The starting design is an 86-residue minibinder that lays its second strand alongside a strand of its target, an S-protein homolog from Linum. Its structures, like every outcome below, come from computation rather than experiment.

The target sequence: MAAVHKNLLPAVVLATALIVMAHPSTQKTIQITNKLSSKILIVHCGCQHVDLGGRTVEIDANYEWSFVPDTFGWSVFRCNLTVEDKRLSLVTFDKAKYHKELNFNYWVVYDDGVYGTDSIGIGERFIGGWK

The starting binder: MYWIIVVETEEGNFEVYAIRPGDDKDDKLKAIVEDLEGIDVKSIRIWVEDPDKFKEEAEEVKSFLQFLLKQKLGQTLSNIELKELN

This is the structural model for those sequences.
Amino acid sequence: MAAVHKNLLPAVVLATALIVMAHPSTQKTIQITNKLSSKILIVHCGCQHVDLGGRTVEIDANYEWSFVPDTFGWSVFRCNLTVEDKRLSLVTFDKAKYHKELNFNYWVVYDDGVYGTDSIGIGERFIGGWK
Amino acid sequence: MYWIIVVETEEGNFEVYAIRPGDDKDDKLKAIVEDLEGIDVKSIRIWVEDPDKFKEEAEEVKSFLQFLLKQKLGQTLSNIELKELN
């Protein structure tokens, strides 16, 4: 009984780890989170051939999209962010440029502008302010 | 020719798929619908390179997606739009 349980437990852990690591390669998910103190964020994202349309993002909500970067040679997603009458244009993904902060997967919008990060709440870097 | 399928979920998120020249279009559409299992679909937008020349084929893709969503996922979706690639 105990030996069977111990053997099964390691196998289950290994299989679980393999399943988690065995997902589609090259798929990318970009996320924008509204952390404004009191306002709704409007996000309008797209790329050369695709307009995802305008979206309202409530406080503490997020908005995300997934794609495979190499499918069409598409390499750039761009978003226009709007808070009331203030605007910011942001490149949220640029495959052709590495070593640049524009490759963050997570973008967080605060009252003073947009931040990029690999982990929300940790190491957030200021990208740009409202215009 | 290229096809771009943009799936909007009821949660307001997007799944963006492409079908490249030389792909088996029907197999790719089946794979897309299988990938949507467990996801509530709000709308689909289909971009094609030259919709005026391929209008009948584009309408067939729309109909096939509707059929697959109903058959495989039990979803009836009327909000499927055809768009021209820029």

The binder's F14 and V16 form backbone hydrogen bonds with the target strand carrying E64 and S66. Nearby binder side chains rest against two target loops, one holding H49, V50 and L52, the other T71, F72 and W74. All mutations are in the binder, and each design is built on the running best and compared with it.

## Design 1: positions 6, 18 and 19

Do V6→L, A18→R and I19→V weaken or strengthen the grip? They are predicted to weaken it greatly, leaving no reliable pose. V6 on strand 1 meets the target's L52, and A18 on strand 2 sits against its T71 and F72, while I19 has no lasting contact. Larger side chains may crowd the first two sites.

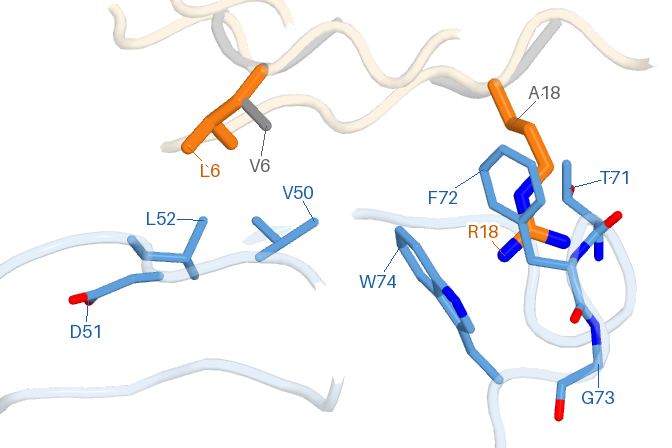
A18→R and V6→L overlaid on the earlier pose near the target's L52, T71 and F72, with old side chains gray, new ones orange and target residues blue. Only one of the repeated predictions is pictured each time, with dashes for its possible hydrogen bonds; the text counts only contacts that most of the models share.

## Design 2: positions 12, 18 and 20

How does binding shift, if at all, with G12→P, A18→V and R20→S? The prediction shifts downward, and the pose becomes uncertain. Proline removes a backbone NH and restricts strand 2 where it grazes the target's R55 and Y63. Valine adds bulk by the target's T71, and serine may be too short to replace loop residue R20 there.

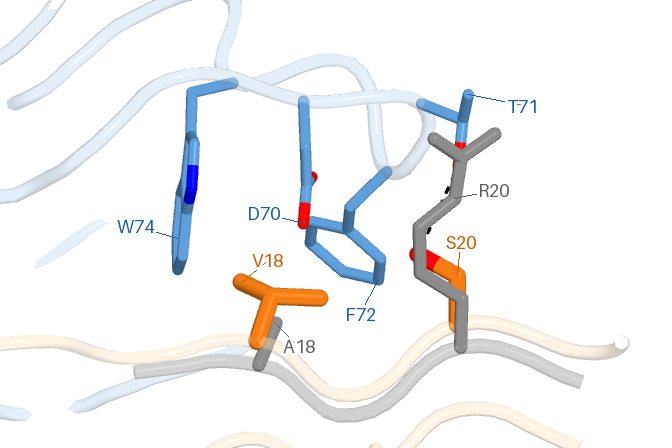
A18→V and R20→S beside the target's T71 and F72.

## Design 3: positions 2 and 16

Does the Y2→K, V16→T variant gain or lose affinity? It loses a great deal of predicted affinity, with no dependable placement. Loop residue Y2 only brushes the target's T71, but V16 pairs with its S66 backbone. Threonine could keep that bond, so its hydroxyl may instead be unwelcome in nonpolar surroundings.

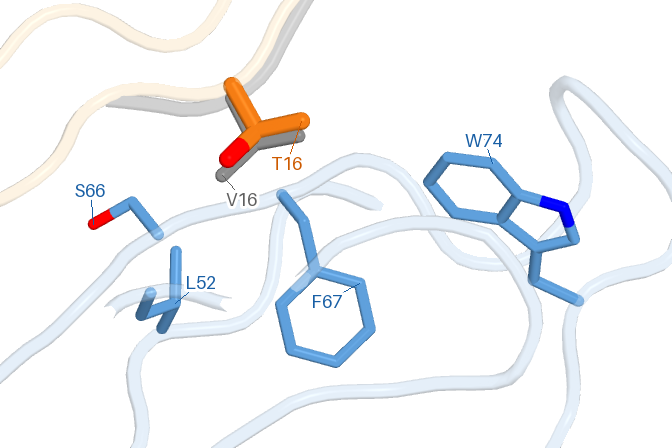
V16→T overlaid on the earlier pose near the target's L52, S66 and F67.

## Design 4: positions 8 and 47

After E8→Y and W47→I, how well does the binder bind? Less well, by prediction, and its position is unclear. Tyrosine on strand 1 cannot keep E8's salt bridge to the target's R55, and isoleucine on strand 3 offers the target's V50 less surface than tryptophan. Either could matter.

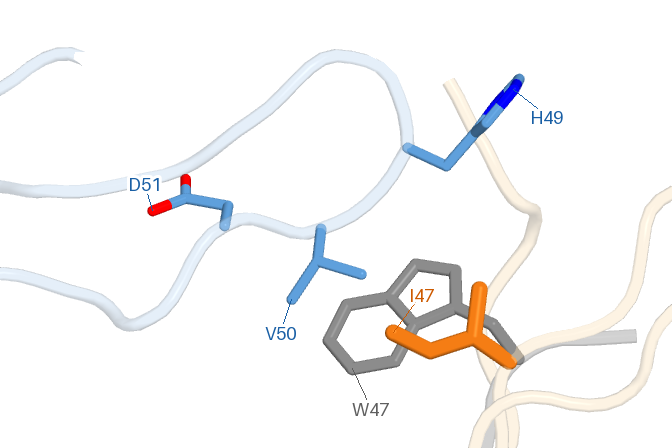
W47→I overlaid on the earlier pose beside the target's H49, V50 and D51.

## Design 5: positions 2 and 4

Up, down or flat: binding after Y2→F and I4→V? Down, in the prediction, with no trustworthy pose. I4 on strand 1 nestles against the target's V50, F72 and W74. Each mutation trims very little, a hydroxyl or a single carbon, and the contacts do not explain the drop.

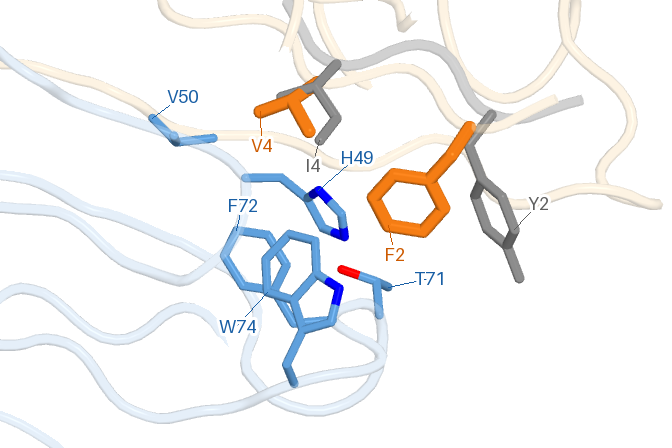
I4→V and Y2→F near the target's V50, F72 and W74.

## Design 6: positions 6 and 20

What is the expected effect of V6→E and R20→K? They are expected to diminish binding sharply, and no convincing pose emerges. Lysine keeps the positive charge near the target's T71. Glutamate seems the likelier culprit, since it puts a charge where valine lay against the target's nonpolar L52.

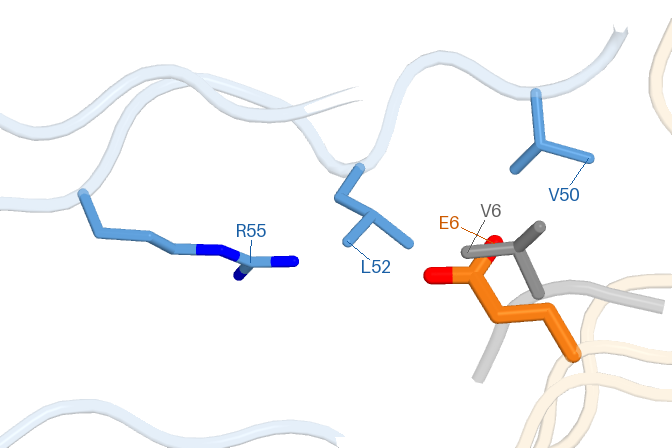
V6→E near the target's V50, L52 and R55.

## Design 7: positions 14 and 84

Do F14→Q and E84→H loosen or tighten the grip? They are predicted to tighten it, making this the running best. F14 lay against the target's L52, R55, Y63 and W65. Glutamine keeps the strand pairing and the packing with L52 and Y63, and adds hydrogen bonds to Y63 and the L52 backbone.

Satisfying those polar groups plausibly outweighs losing the ring, along with the E8 salt bridge and I4's contact with the target's W74. Position 84 on strand 4 has no lasting target contact either way, though an indirect contribution is possible.

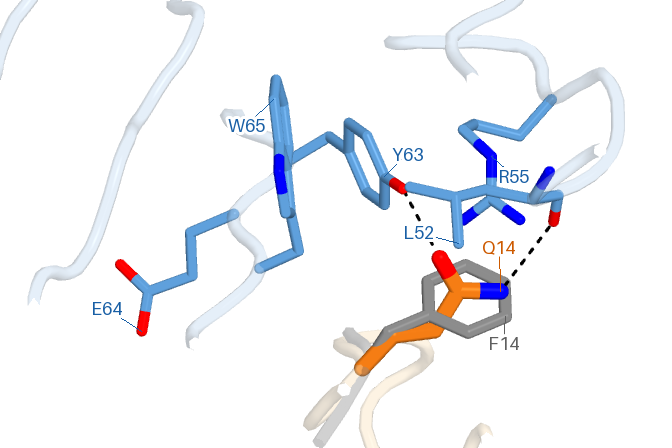
F14→Q among the target's L52, R55, Y63 and W65.

## Design 8: positions 13 and 14

Which way does binding move with N13→K and Q14→L? Downward, by prediction. Lysine trades N13's hydrogen bond to the target's E64 backbone for a salt bridge with that residue. Leucine touches the target's L52, Y63 and W65 but cannot make glutamine's side-chain hydrogen bonds. Even with E8's salt bridge restored, the design falls behind, suggesting that the lost hydrogen bonds are worth more.

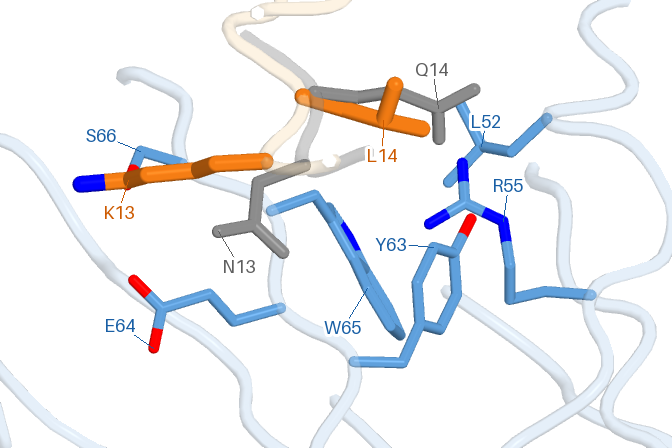
Q14→L and N13→K beside the target's L52, Y63 and E64.

## Design 9: positions 14, 16 and 28

Is affinity gained or lost with Q14→R, V16→S and K28→Q? Much is lost in the prediction, and the pose is unresolved. Arginine may fit glutamine's site poorly and brings positive charge near the target's R55. Serine is small and polar where V16 now touches the target's F72. K28, on helix 1, has no regular target partner.

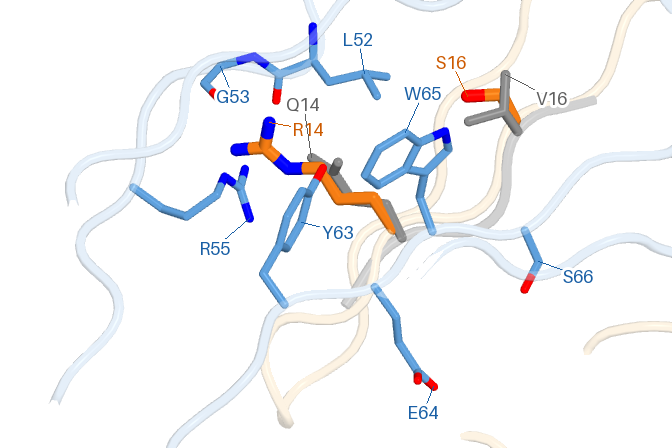
Q14→R and V16→S overlaid on the earlier pose near the target's L52, R55, Y63 and S66.

## Design 10: positions 16, 45 and 85

How well does the binder hold on after V16→T, R45→H and L85→R? Far less well, the model predicts, with no credible pose. Position 16 again turns polar. Histidine probably cannot match R45's reach from strand 3 to the backbone of the target's D51 and L52, and loop residue 85 becomes charged beside the target's H49. The blame cannot be divided.

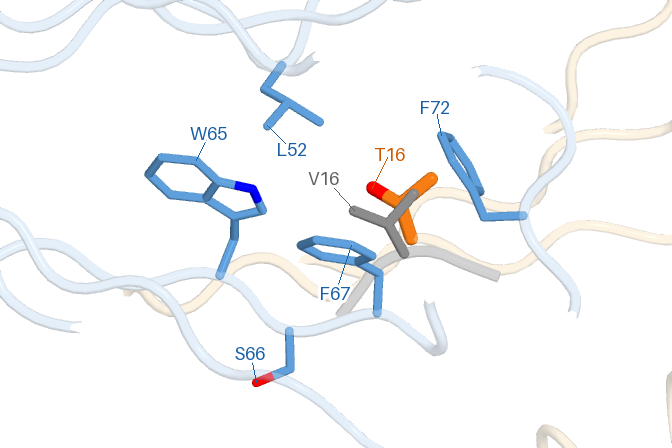
V16→T overlaid on the earlier pose near the target's L52, F67 and F72.

## Design 11: positions 4, 20 and 47

Is binding up, down or flat after I4→L, R20→F and W47→Y? Predicted binding is steeply down, and the placement is unreliable. The original residues touch the target's V50 and F72, its T71, and its V50 and D51, respectively. Reshaping all three may spoil the fit against both loops, but no single cause stands out.

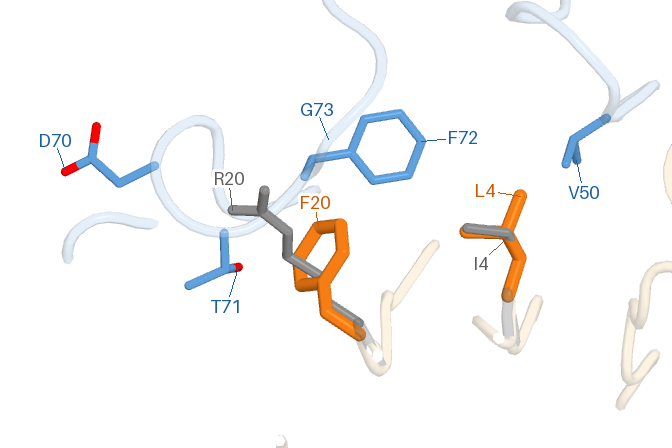
I4→L and R20→F overlaid on the earlier pose near the target's V50, T71 and F72.

## Design 12: positions 15, 47 and 85

What should we expect from E15→H, W47→F and L85→M? They are expected to enhance binding, and all three enter the running best. On strand 2, E15 only skims the target's Q27 and S66, whereas histidine hydrogen-bonds to S66. Phenylalanine keeps the contact with the target's V50 while giving up D51, and methionine stays against its H49. The new hydrogen bond is a plausible source of the gain, though it is not tested alone.

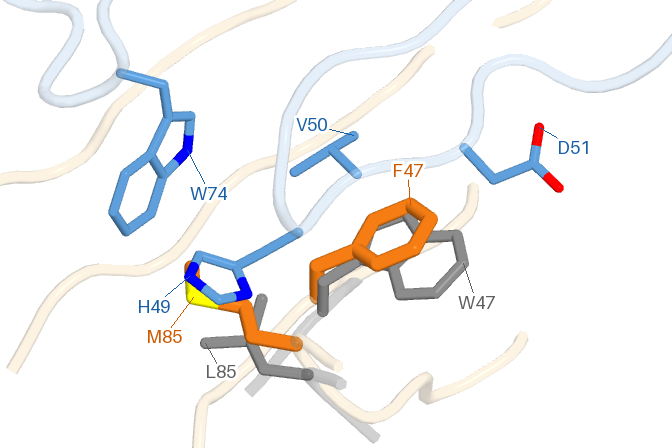
W47→F and L85→M beside the target's H49, V50 and D51.

## Design 13: positions 16 and 71

Is the grip weaker or stronger with V16→L and Q71→E? Stronger, by prediction, and this becomes the running best. Valine touched the target's F72, while the longer leucine reaches its L52, W65, F67 and F77 and keeps the backbone bond to S66. Filling this hydrophobic pocket probably explains the gain, since the binder's position 71, on helix 2, makes no lasting contact before or after.

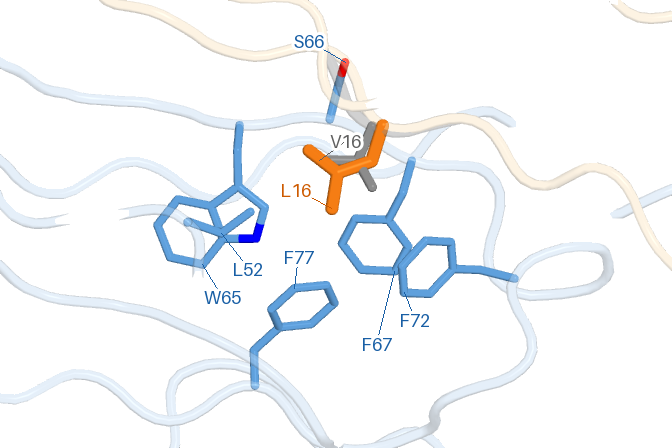
V16→L among the target's L52, W65, F67 and F77.

## Design 14: positions 10 and 70

Does binding shift with E10→K and K70→A? The prediction stays about level, so neither is kept. These binder positions, in a loop and on helix 2, do not engage the target in either form. E8's salt bridge to the target's R55 reappears without evident benefit.

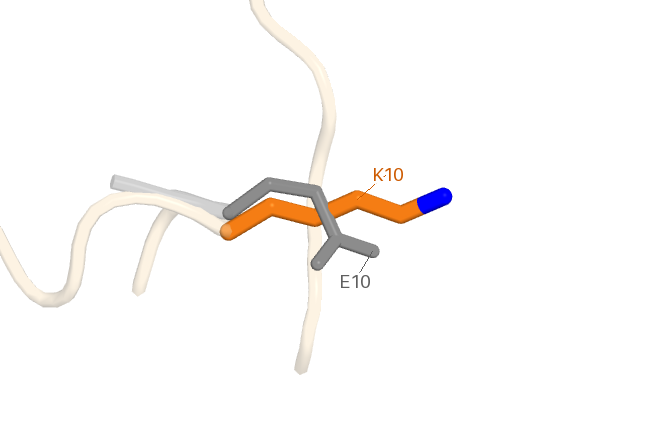
E10→K, with no target residue close enough to be drawn.

## Design 15: positions 4 and 13

Does the I4→V, N13→D variant gain or lose affinity? It is predicted to lose heavily. Valine still touches the target's V50, F72 and W74, as isoleucine does in the running best. Aspartate, however, loses the hydrogen bond to the target's E64 backbone and sets a negative charge beside that glutamate, the likelier source of trouble.

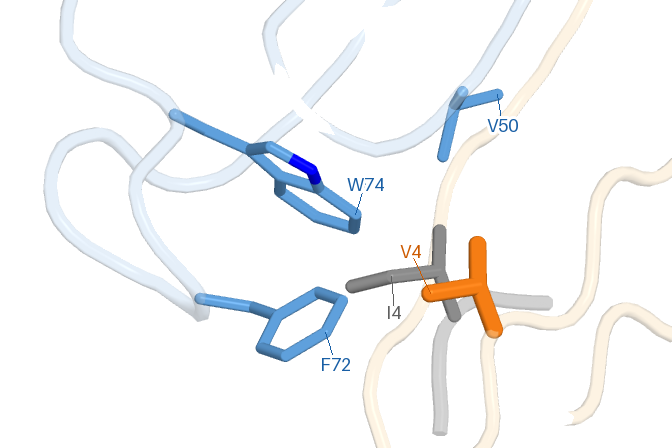
I4→V against the target's V50, F72 and W74.

## Design 16: positions 2 and 85

After Y2→L and M85→V, how well does it bind? Less well than before, according to the model. Leucine grazes the target's H49, where Y2 had no steady partner, and valine keeps methionine's contact with H49. The binder's I4 loses touch with the target's W74, but design 7 improves despite that same loss, so the cause is unclear.

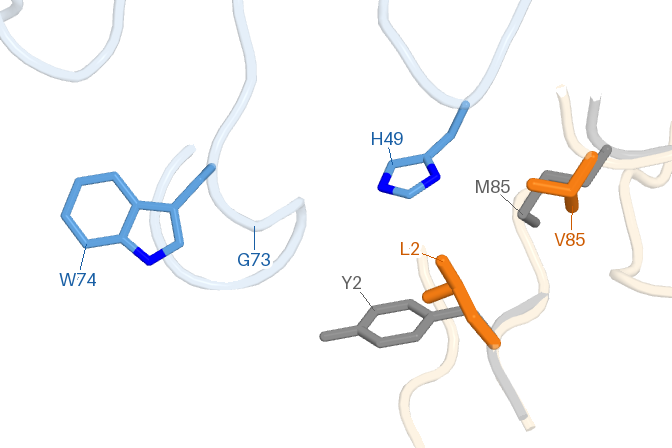
M85→V and Y2→L near the target's H49 and W74.

## Design 17: positions 4 and 15

Up, down or flat with I4→A and H15→F? About flat in the prediction, and the running best stands. Alanine only brushes the target's V50 and W74 and leaves F72. Phenylalanine leans on the target's S66 instead of hydrogen-bonding to it, while the binder's R20 gains a salt bridge to the target's D70. Gains may offset losses, but neither I4 nor H15 looks indispensable.

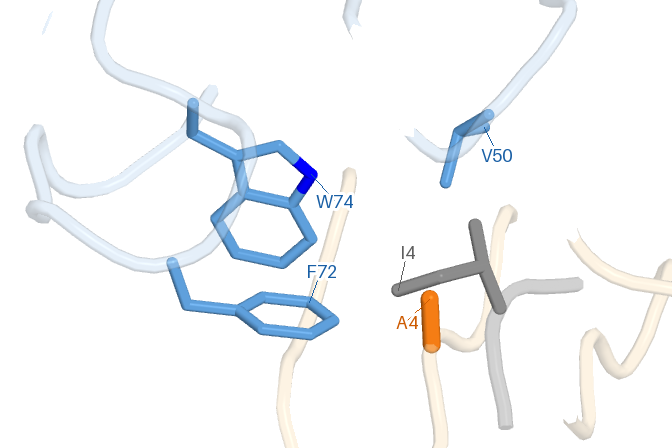
I4→A near the target's V50, F72 and W74.

## Design 18: positions 16 and 20

What effect is expected from L16→Y and R20→N? Greatly diminished binding is predicted, with no reliable pose. R20 only skirts the target's D70 and T71, so suspicion falls on tyrosine, whose ring and hydroxyl may not fit the hydrophobic pocket that leucine occupies.

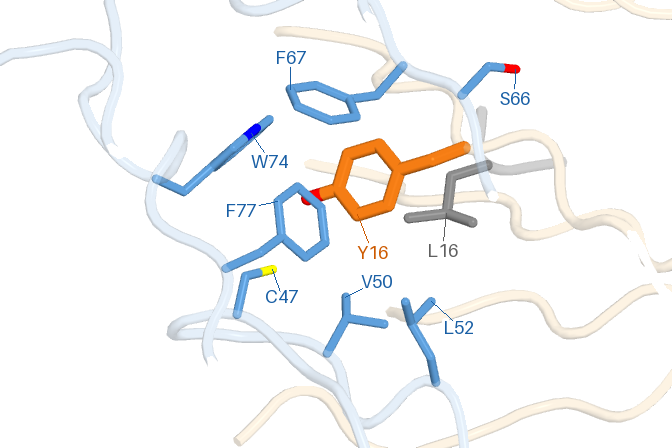
L16→Y overlaid on the earlier pose among the target's L52, F67, W74 and F77.

## What this target wants

The best overall is design 13, carrying F14→Q, E15→H, V16→L, W47→F, Q71→E, E84→H and L85→M. Its predicted binding is far better than the start's, and its interface is modelled with confidence.

The final binder: MYWIIVVETEEGNQHLYAIRPGDDKDDKLKAIVEDLEGIDVKSIRIFVEDPDKFKEEAEEVKSFLQFLLKEKLGQTLSNIELKHMN

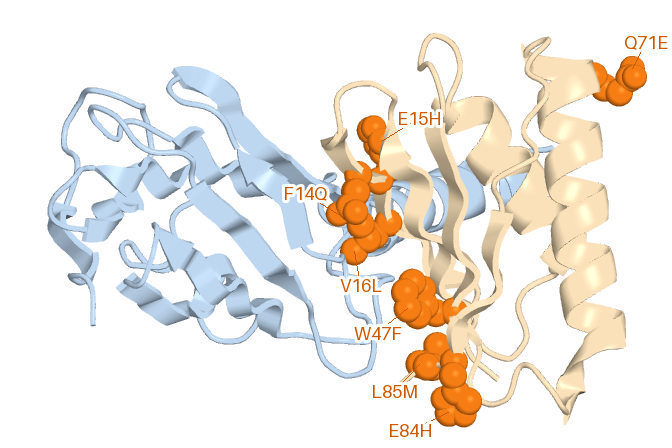
The final complex, with the target pale blue, the binder pale orange and side chains that differ from the start as orange spheres.

The predictions favor a binder strand paired with the target's E64 and S66, with side chains matched to each site along it. They favor neutral hydrogen-bonding residues at binder positions 13 and 14: asparagine for the target's E64 backbone, and glutamine for its Y63 and L52 backbone. Position 15 accommodates histidine or phenylalanine, and position 16 does best with leucine in the pocket formed by the target's L52, W65, F67 and F77.

Around that strand, the favored binder keeps nonpolar I4, V6, A18, F47 and M85 against the target's loops, with R45 reaching the backbone of its D51 and L52. The E8 salt bridge appears optional. The predictions argue against negative charge at 6 or 13, proline at 12, arginine or leucine at 14, polar or bulky aromatic residues at 16, and extra bulk at 18. Each warning is an inference, because every one of those mutations arrives with others.